Scientist: The target is the C2 tensin-type domain of human cyclin-G-associated kinase: SKPILVRAVVMTPVPLFSKQRSGCRPFCEVYVGDERVASTSQEYDKMRDFKIEDGKAVIPLGVTVQGDVLIVIYHARSTLGGRLQAKMASMKMFQIQFHTGFVPRNATTVKFAKYDLDACDIQEKYPDLFQVNLEVEVE

The starting antibody Fv, with heavy (HC) and light (LC) chains each numbered sequentially, is: VH: QVELVQSGAEVKKPGESLKISCKGSGYDVLKSFIGWVRQAPGKGLEWMGEIYLSTSFIEYSPSFQGQVTISADKSISTAYLQWSSLKASDTAMYYCARGFGDTYLYVYWGQGTLVTVSS VL: DIALTQPASVSGSPGQSITISCTGTSSDVRLDQFASWYQQHPGKAPKLMIYEVSYRASGVSNRFSGSKSGNTASLTISGLQAEDEADYYCSSYVDSRDITVFGGGTKLTVL

Predicted structure:
């Protein structure tokens, strides 16, 4: 299979993981085999807070992957008192898995429908017609 | 400075209606959530539910769904807890409590409203 | 069904350390990330002491610490003082229901 550049994870519409059901503050971890090859986790204030009004939530990436790929998407929570710590609290939203060998040579996206997502135990947090698109470039 | 001020104590009879209030100040109350917590005499804290002021979404404890109504008036930064028909078992202290953003914590608490329901 | 279990009471002498446990009935009660502890003196509103398992709220003495093991959270109070005598409640968020639950409370007596 050819290497694939994953440019972004795009969630449409914005999933409602914030306590007030207004949107989410997402980050992800990317695994190839058993190895974590990327993480977009940062200080809480540096990660984008997406609202339902934004229409979509985008996690920029820039990771080249090959083989069995697992992407785990999280929602971030703040800590009190304004202190930035090495770890913030998080809630796993979902994960997706694919093999790069099944991605067509001319693909610019890889789509996952709501019902294709693993471990969506909290169905009421996902809008109707929720989908995830990986923006890709086949190398 | 955040402050939650609750309405005064109430003495009621079974079958009467009641609406108690919790007025917030200090922070942007519309970016917060307000929860209601019951404490029967000599008993522990019971979470009743909360309202997300920015979205007006209300979450109820299963134990209190259909038993009370939580609401808010955003224009005066006030949350409400109301009963259409009080029972003697509703006798308790009722606290409101406030948290912020995407946290699951009650940082600021009102002083409590004692509701006494007796014949 | 969904509950947080605490001992009804605990006691200690001034200067000692004590630990109060809080155990969830299922992993949906996310004590591993969202455990919090509230102190309540008689006639007063609860006060947040510990949040997100182990962080102290603003103004809370470092004698108070929180920890976890599995689906059990613990509050430890070292160097007990008379003013620590109060009721202590754990609390957590339940992912599957989007609700908050409180434990039954623990009365701490300082002898």
């Amino acid at each position: 299979s050819k290497p694939i550049l994953v440019r972004a994870v795009v969630m449409t519409p914005v999933p409602l993981f914030s306590k007030q059901r207004s949107g989410c503050r997402p980050f992800c971890e990317v695994y190839v085999g058993d190895e974590r090859v990327a993480s977009t986790s940062q200080e809480y204030d540096k990660m984008r807070d997406f609202k339902i009004e934004d229409g979509k939530a985008v996690i920029p990436l820039g990771v080249t992957v090959q083989g069995d790929v697992l992407i785990v998407i999280y929602h971030a929570r703040s800590t009190l008192g304004g202190r930035l710590q090495a770890k913030m609290a998080s809630m796993k939203m979902f994960q997706i898995q694919f093999h790069t060998g099944f991605v067509p040579r001319n693909a610019t996206t890889v789509k996952f429908a709501k019902y294709d997502l693993d471990a969506c135990d909290i169905q009421e947090k996902y809008p109707d017609l929720f989908q995830v698109n990986l923006e890709v470039e086949v190398e | 400075q955040v402050e939650l001020v609750q309405s005064g104590a109430e003495v009621k009879k079974p079958g009467e209606s009641l609406k108690i209030s919790c007025k917030g100040s200090g922070y942007d109350v519309l970016k917060s959530f307000i929860g209601w917590v019951r404490q029967a005499p000599g008993k522990g804290l019971e979470w009743m539910g909360e309202i997300y002021l920015s979205t007006s979404f209300i979450e109820y404890s299963p134990s209190f769904q259909g038993q009370v109504t939580i609401s808010a008036d955003k224009s005066i930064s006030t949350a409400y807890l109301q009963w259409s028909s009080l029972k003697a078992s509703d006798t308790a202290m009722y606290y409101c409590a406030r948290g912020f953003g995407d946290t699951y914590l009650y940082v600021y608490w009102g002083q409590g409203t004692l509701v006494t329901v007796s014949s | 069904d969904i509950a947080l279990t605490q001992p009804a009471s605990v006691s200690g002498s001034p200067g000692q350390s004590i630990t109060i446990s809080c155990t969830g009935t299922s992993s949906d009660v996310r004590l591993d990330q969202f455990a919090s502890w509230y102190q309540q003196h008689p006639g007063k509103a609860p006060k947040l002491m510990i949040y997100e398992v182990s962080y102290r709220a603003s103004g809370v003495s470092n004698r108070f610490s929180g920890s976890k093991s599995g689906n059990t959270a613990s509050l430890t109070i070292s160097g007990l003082q008379a003013e620590d005598e109060a009721d202590y409640y754990c609390s957590s968020y339940v992912d599957s229901r989007d609700i908050t639950v409180f434990g039954g409370g623990t009365k701490l007596t300082v002898l």

All structures and outcomes here are computational predictions about the interface, not measurements.

What does HC S54N, in CDR-H2, do?

Colleague: It is predicted to be neutral, so the start remains the working design. Neither version can be placed reliably on the target, leaving no contacts to compare.

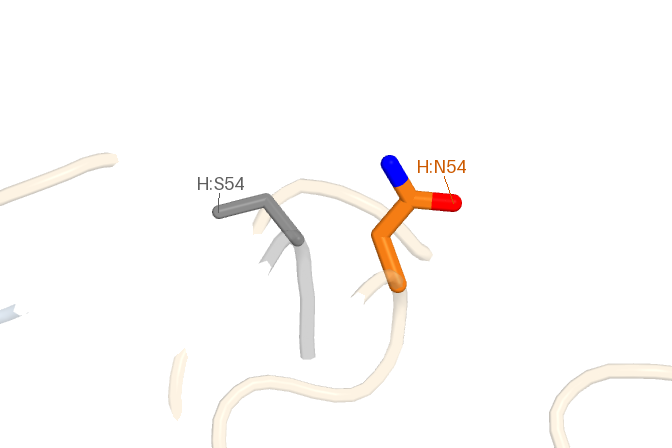
HC S54N, with the old binder overlaid on the new pose; close-ups show old side chains gray, new ones orange and target residues blue, though none is near enough here. Only one of the repeated predictions is pictured each time, with dashes for its possible hydrogen bonds; the text follows the consensus of the predictions, so the two can differ.

Scientist: What about HC L105V and V107P in CDR-H3, with LC Y55D in CDR-L2?

Colleague: Predicted binding is far stronger, and this becomes the working design. A defined pose appears, with HC V105 and P107 against target L80, while LC D55 has no consistent partner. Compact nonpolar side chains plausibly suit that leucine, but no single substitution can take the credit.

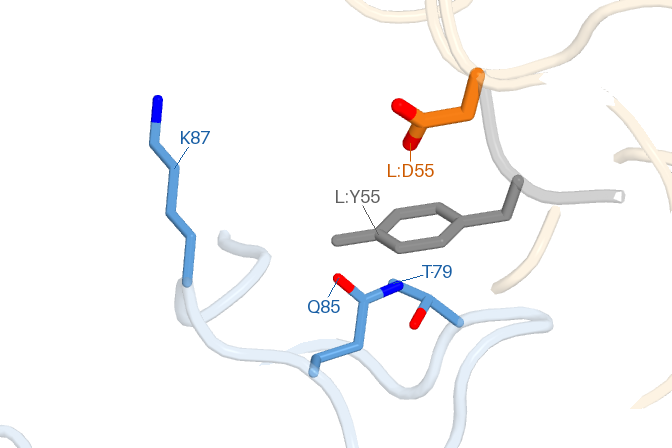
LC Y55D with target T79, Q85 and K87.

Scientist: And HC F57Q and E59Y in CDR-H2, plus HC T103H in CDR-H3?

Colleague: That variant underperforms badly in silico and is dropped. Beforehand, HC F57 rests against target Q20 and R21, HC E59 forms a salt bridge with that arginine, and HC T103 meets target T79 and L80. Afterward, no reliable pose remains. Losing the charge pair may contribute.

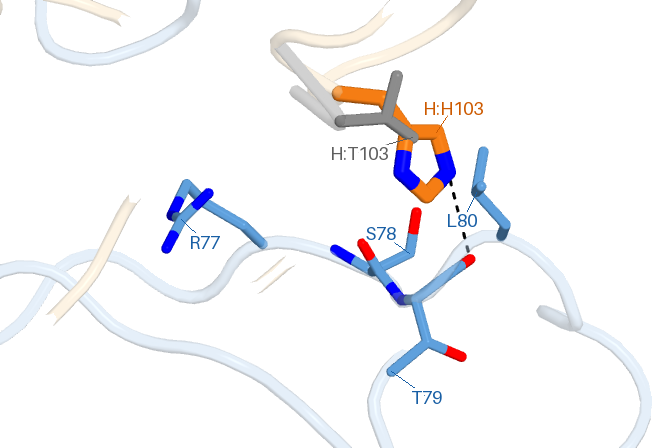
HC T103H with target R77, S78, T79 and L80.

Scientist: Suppose we combine HC F100H in CDR-H3, LC A57P in CDR-L2 and LC D98F in CDR-L3?

Colleague: The modelled interaction probably gets weaker, so the working design stays. HC F100 lies against target L80, whereas histidine only grazes target S78. LC 98 trades salt bridges to target R21 and K125 for packing against target L16, R21 and E124. LC 57 makes no lasting contact either way, and HC F33 loses target K19 and Q20.

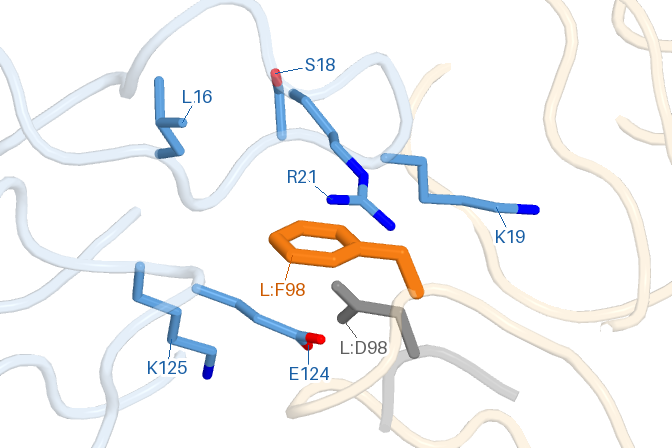
LC D98F with target L16, R21, E124 and K125.

Scientist: What if LC D98F comes with HC F57L and, in CDR-H3, HC G99T?

Colleague: This set is predicted to be beneficial, and all three carry forward. HC L57 keeps the packing against target Q20 and R21, and HC T99 brushes target K19, where glycine had no regular contact. LC F98 lies against target R21, E124 and K125, perhaps using their nonpolar stems. The aspartate's salt bridges thus seem dispensable, though the ring's own contribution is unresolved.

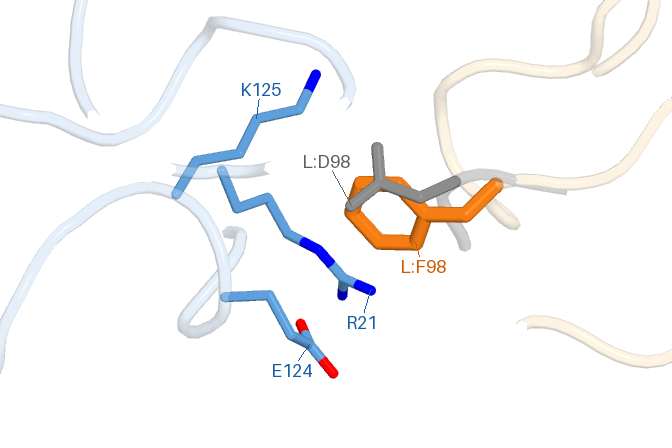
LC D98F with target R21, E124 and K125.

Scientist: How do HC D102L and V105W in CDR-H3 fare with LC F34Y in CDR-L1?

Colleague: Predicted binding is far weaker, so none is kept. HC D102 hydrogen-bonds to target H75, with backbone-mediated bonds to target K19, R77 and S78; leucine makes none of these. HC W105 loses valine's contact with target L80, and the pose shifts. LC Y34 gains a hydrogen bond to target R77 but leaves target M91. Both lost polar bonds and added bulk could matter.

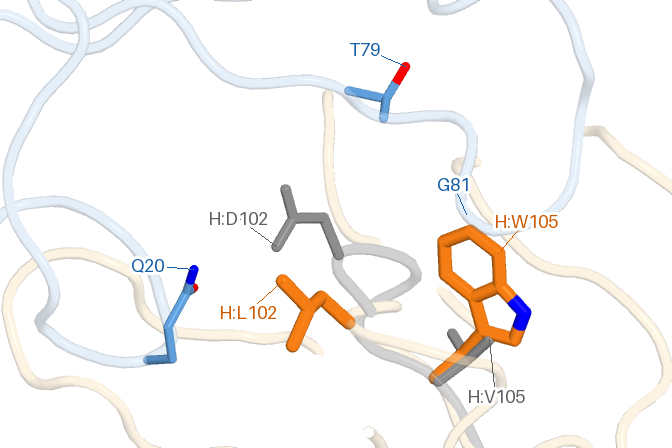
HC D102L and V105W with target Q20, T79 and G81, the old binder overlaid on the new pose.

Scientist: What about HC D102N with LC F34W and D55Y?

Colleague: They are predicted to be strongly deleterious and are set aside. Asparagine resembles aspartate in shape, yet it too loses the hydrogen bonds in a shifted pose, hinting that the charge matters. LC W34 keeps target R77 but not M91. LC Y55 retains a hydrogen bond to target Q85 and adds target G81 and G82, while HC V105 parts from target L80.

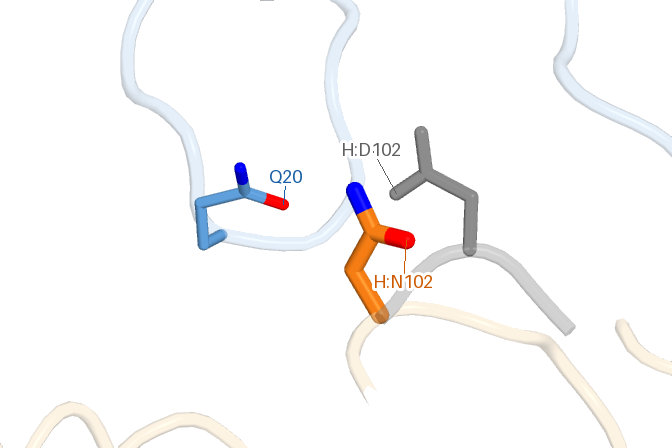
HC D102N with target Q20, the old binder overlaid on the new pose.

Scientist: And HC V29S in CDR-H1, with HC T103I and LC A57P?

Colleague: It probably underperforms in silico and isn't adopted. HC 29 has no stable contact either way, and HC I103 meets target T79 and L80 as threonine does. LC P57 reaches target L80, but HC V105 loses it. Both variants containing LC A57P lean unfavorable, though neither isolates it.

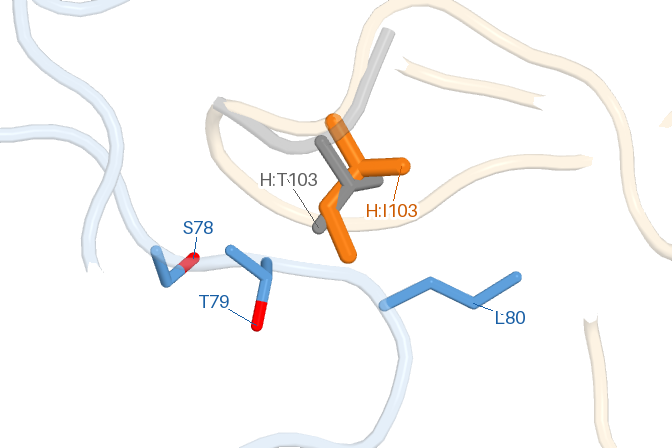
HC T103I with target S78, T79 and L80.

Scientist: What does HC F100H do alone?

Colleague: Predicted binding is about the same, so phenylalanine stays. In this working design it only skims target S78. Histidine settles against target L80, while HC D102 loses its backbone hydrogen bond to target S78. Either ring seems acceptable here.

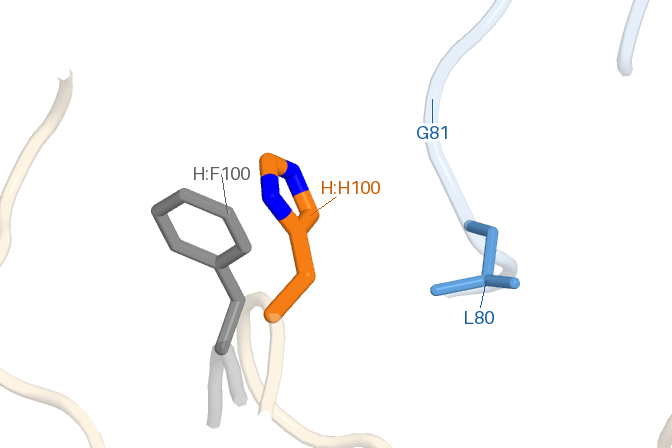
HC F100H with target L80 and G81.

Scientist: And HC Y52K, in CDR-H2?

Colleague: The modelled interaction gets stronger, making this the working design. Tyrosine sits against target Q20, whereas lysine hardly reaches it. The pose shifts: HC E50 and L57 gain backbone hydrogen bonds to that glutamine, and HC F100 meets target L84. In exchange, HC L57 leaves target R21, and HC D102 loses its bonds to target K19 and H75. Removing the ring may let the loops seat differently.

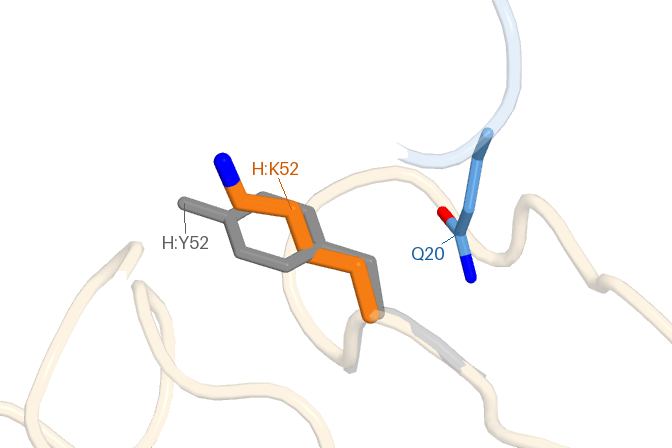
HC Y52K with target Q20, the old binder overlaid on the new pose.

Scientist: What happens with HC K52S?

Colleague: It is predicted to be neutral, and lysine is retained. Both side chains merely brush target Q20. Since small, uncharged serine does about as well, the earlier gain likely reflects removing tyrosine more than adding positive charge.

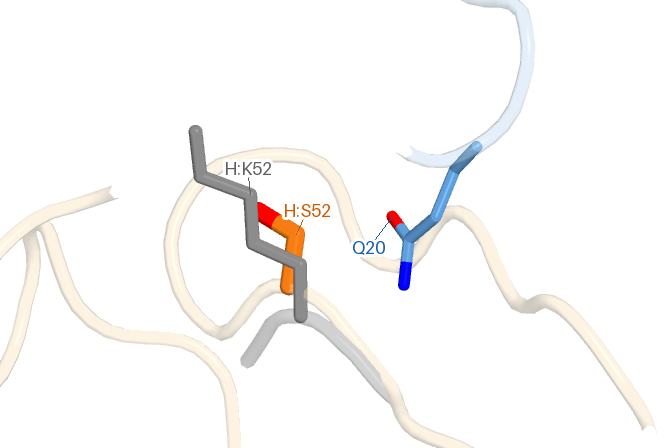
HC K52S with target Q20.

Scientist: How about HC T55Q and L57Y in CDR-H2, with LC S58D in CDR-L2?

Colleague: Predicted binding hardly changes, so the working design holds. HC 55 stays marginal to target Q20. HC Y57 hydrogen-bonds to target R21, but the backbone bonds from HC 50 and 57 to target Q20 disappear. LC 58 goes from packing against target R83 to bonding with its backbone and touching target G82. Gains and losses may cancel.

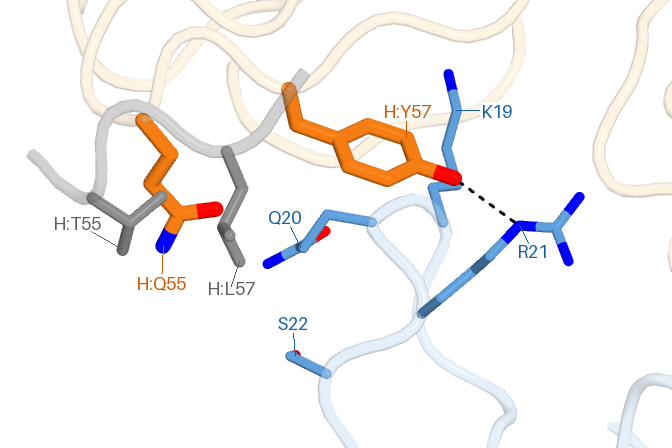
HC L57Y and T55Q with target K19, Q20, R21 and S22.

Scientist: And HC F33Y in CDR-H1, HC L57Q, and LC R97Y in CDR-L3?

Colleague: The variant is level in silico and isn't carried forward. Either ring at HC 33 covers target K19 and Q20. HC Q57 loses leucine's packing but keeps the backbone bond to target Q20, which may explain the tolerance. LC 97 only grazes target R21 in both forms.

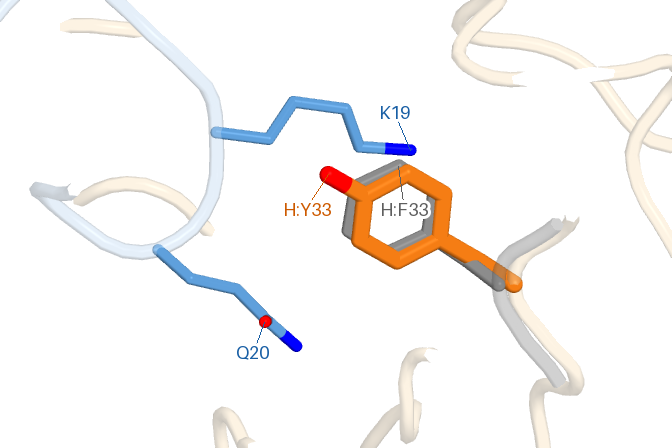
HC F33Y with target K19 and Q20.

Scientist: What about HC K52Y and D102M with LC F98Q?

Colleague: Predicted binding is weaker, so they are left out. HC 102 exchanges a hydrogen bond to target Y44 for packing against target K19 and Q20. LC Q98 hydrogen-bonds to target R21 but gives up the ring's broader contact. The pose shifts and the backbone bonds to target Q20 vanish, consistent with tyrosine's return, although the effects can't be separated.

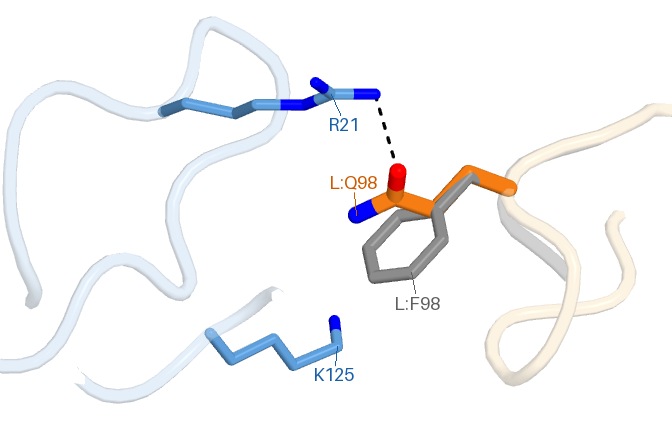
LC F98Q with target R21 and K125, the old binder overlaid on the new pose.

Scientist: And HC K52Y with HC Y104V in CDR-H3 and LC S58W?

Colleague: The modelled interaction gets much weaker, and the working design stands. HC Y104 lies along target K19 and R77, which valine scarcely reaches. An aromatic face suits such long, positive side chains, so its loss is a plausible cost. The backbone bonds to target Q20 also go again. LC W58 keeps serine's contact with target R83 and adds target L84.

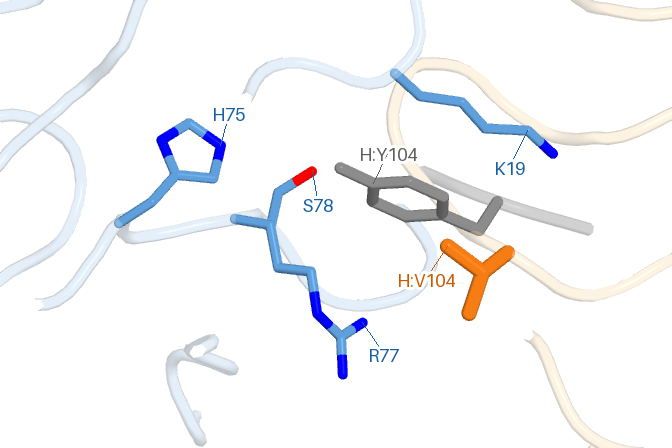
HC Y104V with target K19, H75, R77 and S78.

Scientist: What does HC Y108M, in CDR-H3, do?

Colleague: It is predicted to be neutral, so tyrosine stays. Tyrosine just skims target L84, and methionine has no persistent contact, suggesting a peripheral position. HC F100 loses target L84, Q85 and A86; the contacts don't explain why that costs so little.

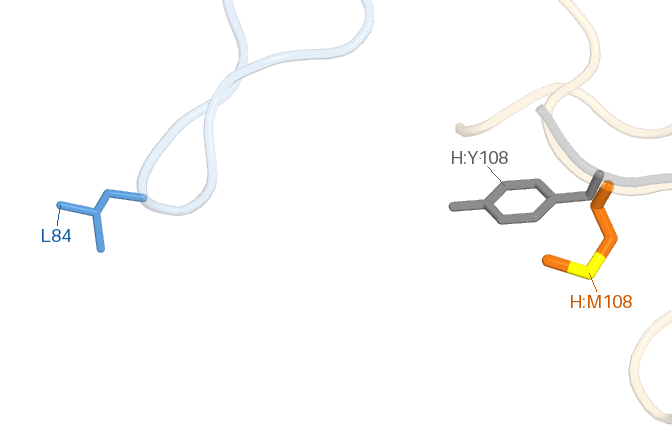
HC Y108M with target L84.

Scientist: Which design ranks best overall?

Colleague: The one carrying HC Y52K, F57L, G99T, L105V and V107P with LC Y55D and D98F. It far outperforms the start in silico and has a confidently predicted interface: VH: QVELVQSGAEVKKPGESLKISCKGSGYDVLKSFIGWVRQAPGKGLEWMGEIKLSTSLIEYSPSFQGQVTISADKSISTAYLQWSSLKASDTAMYYCARTFGDTYVYPYWGQGTLVTVSS VL: DIALTQPASVSGSPGQSITISCTGTSSDVRLDQFASWYQQHPGKAPKLMIYEVSDRASGVSNRFSGSKSGNTASLTISGLQAEDEADYYCSSYVDSRFITVFGGGTKLTVL

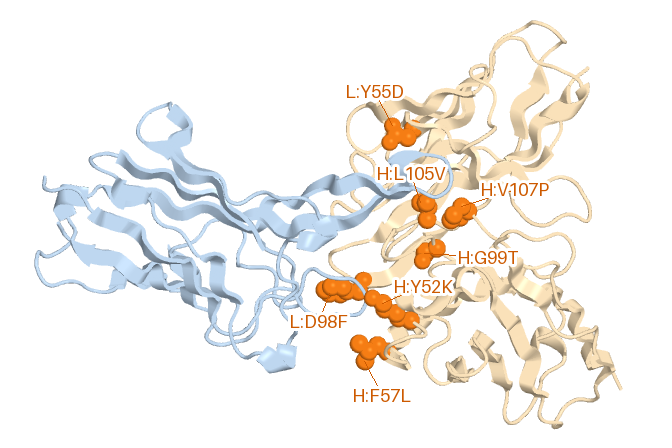
The final complex, with the target pale blue, the binder pale orange and side chains that differ from the start as orange spheres.

Scientist: So what does this target want from a binder?

Colleague: The predictions favor nonpolar cover for target L80, from compact HC V105 and P107 alongside HC F100 and framework LC Y51. They also favor rings against the target's long basic side chains: HC F33, HC Y104 and LC Y93 at target K19, HC Y104 and LC F34 at target R77, and LC F98 at target R21.

Acidic residues complete the modelled interface, though none is tested alone. HC E50 and E59 pair with target K19 and R21, and LC E52, D55 and D95 with target R77, K87 and K125, respectively.

At HC 52, the predictions favor lysine or serine over tyrosine, the clearest single-position result. HC 57 appears fairly tolerant. With less certainty, because the substitutions come in groups, they argue against replacing HC E59, D102, T103 or Y104, enlarging HC V105 or LC F34, or putting proline at LC 57.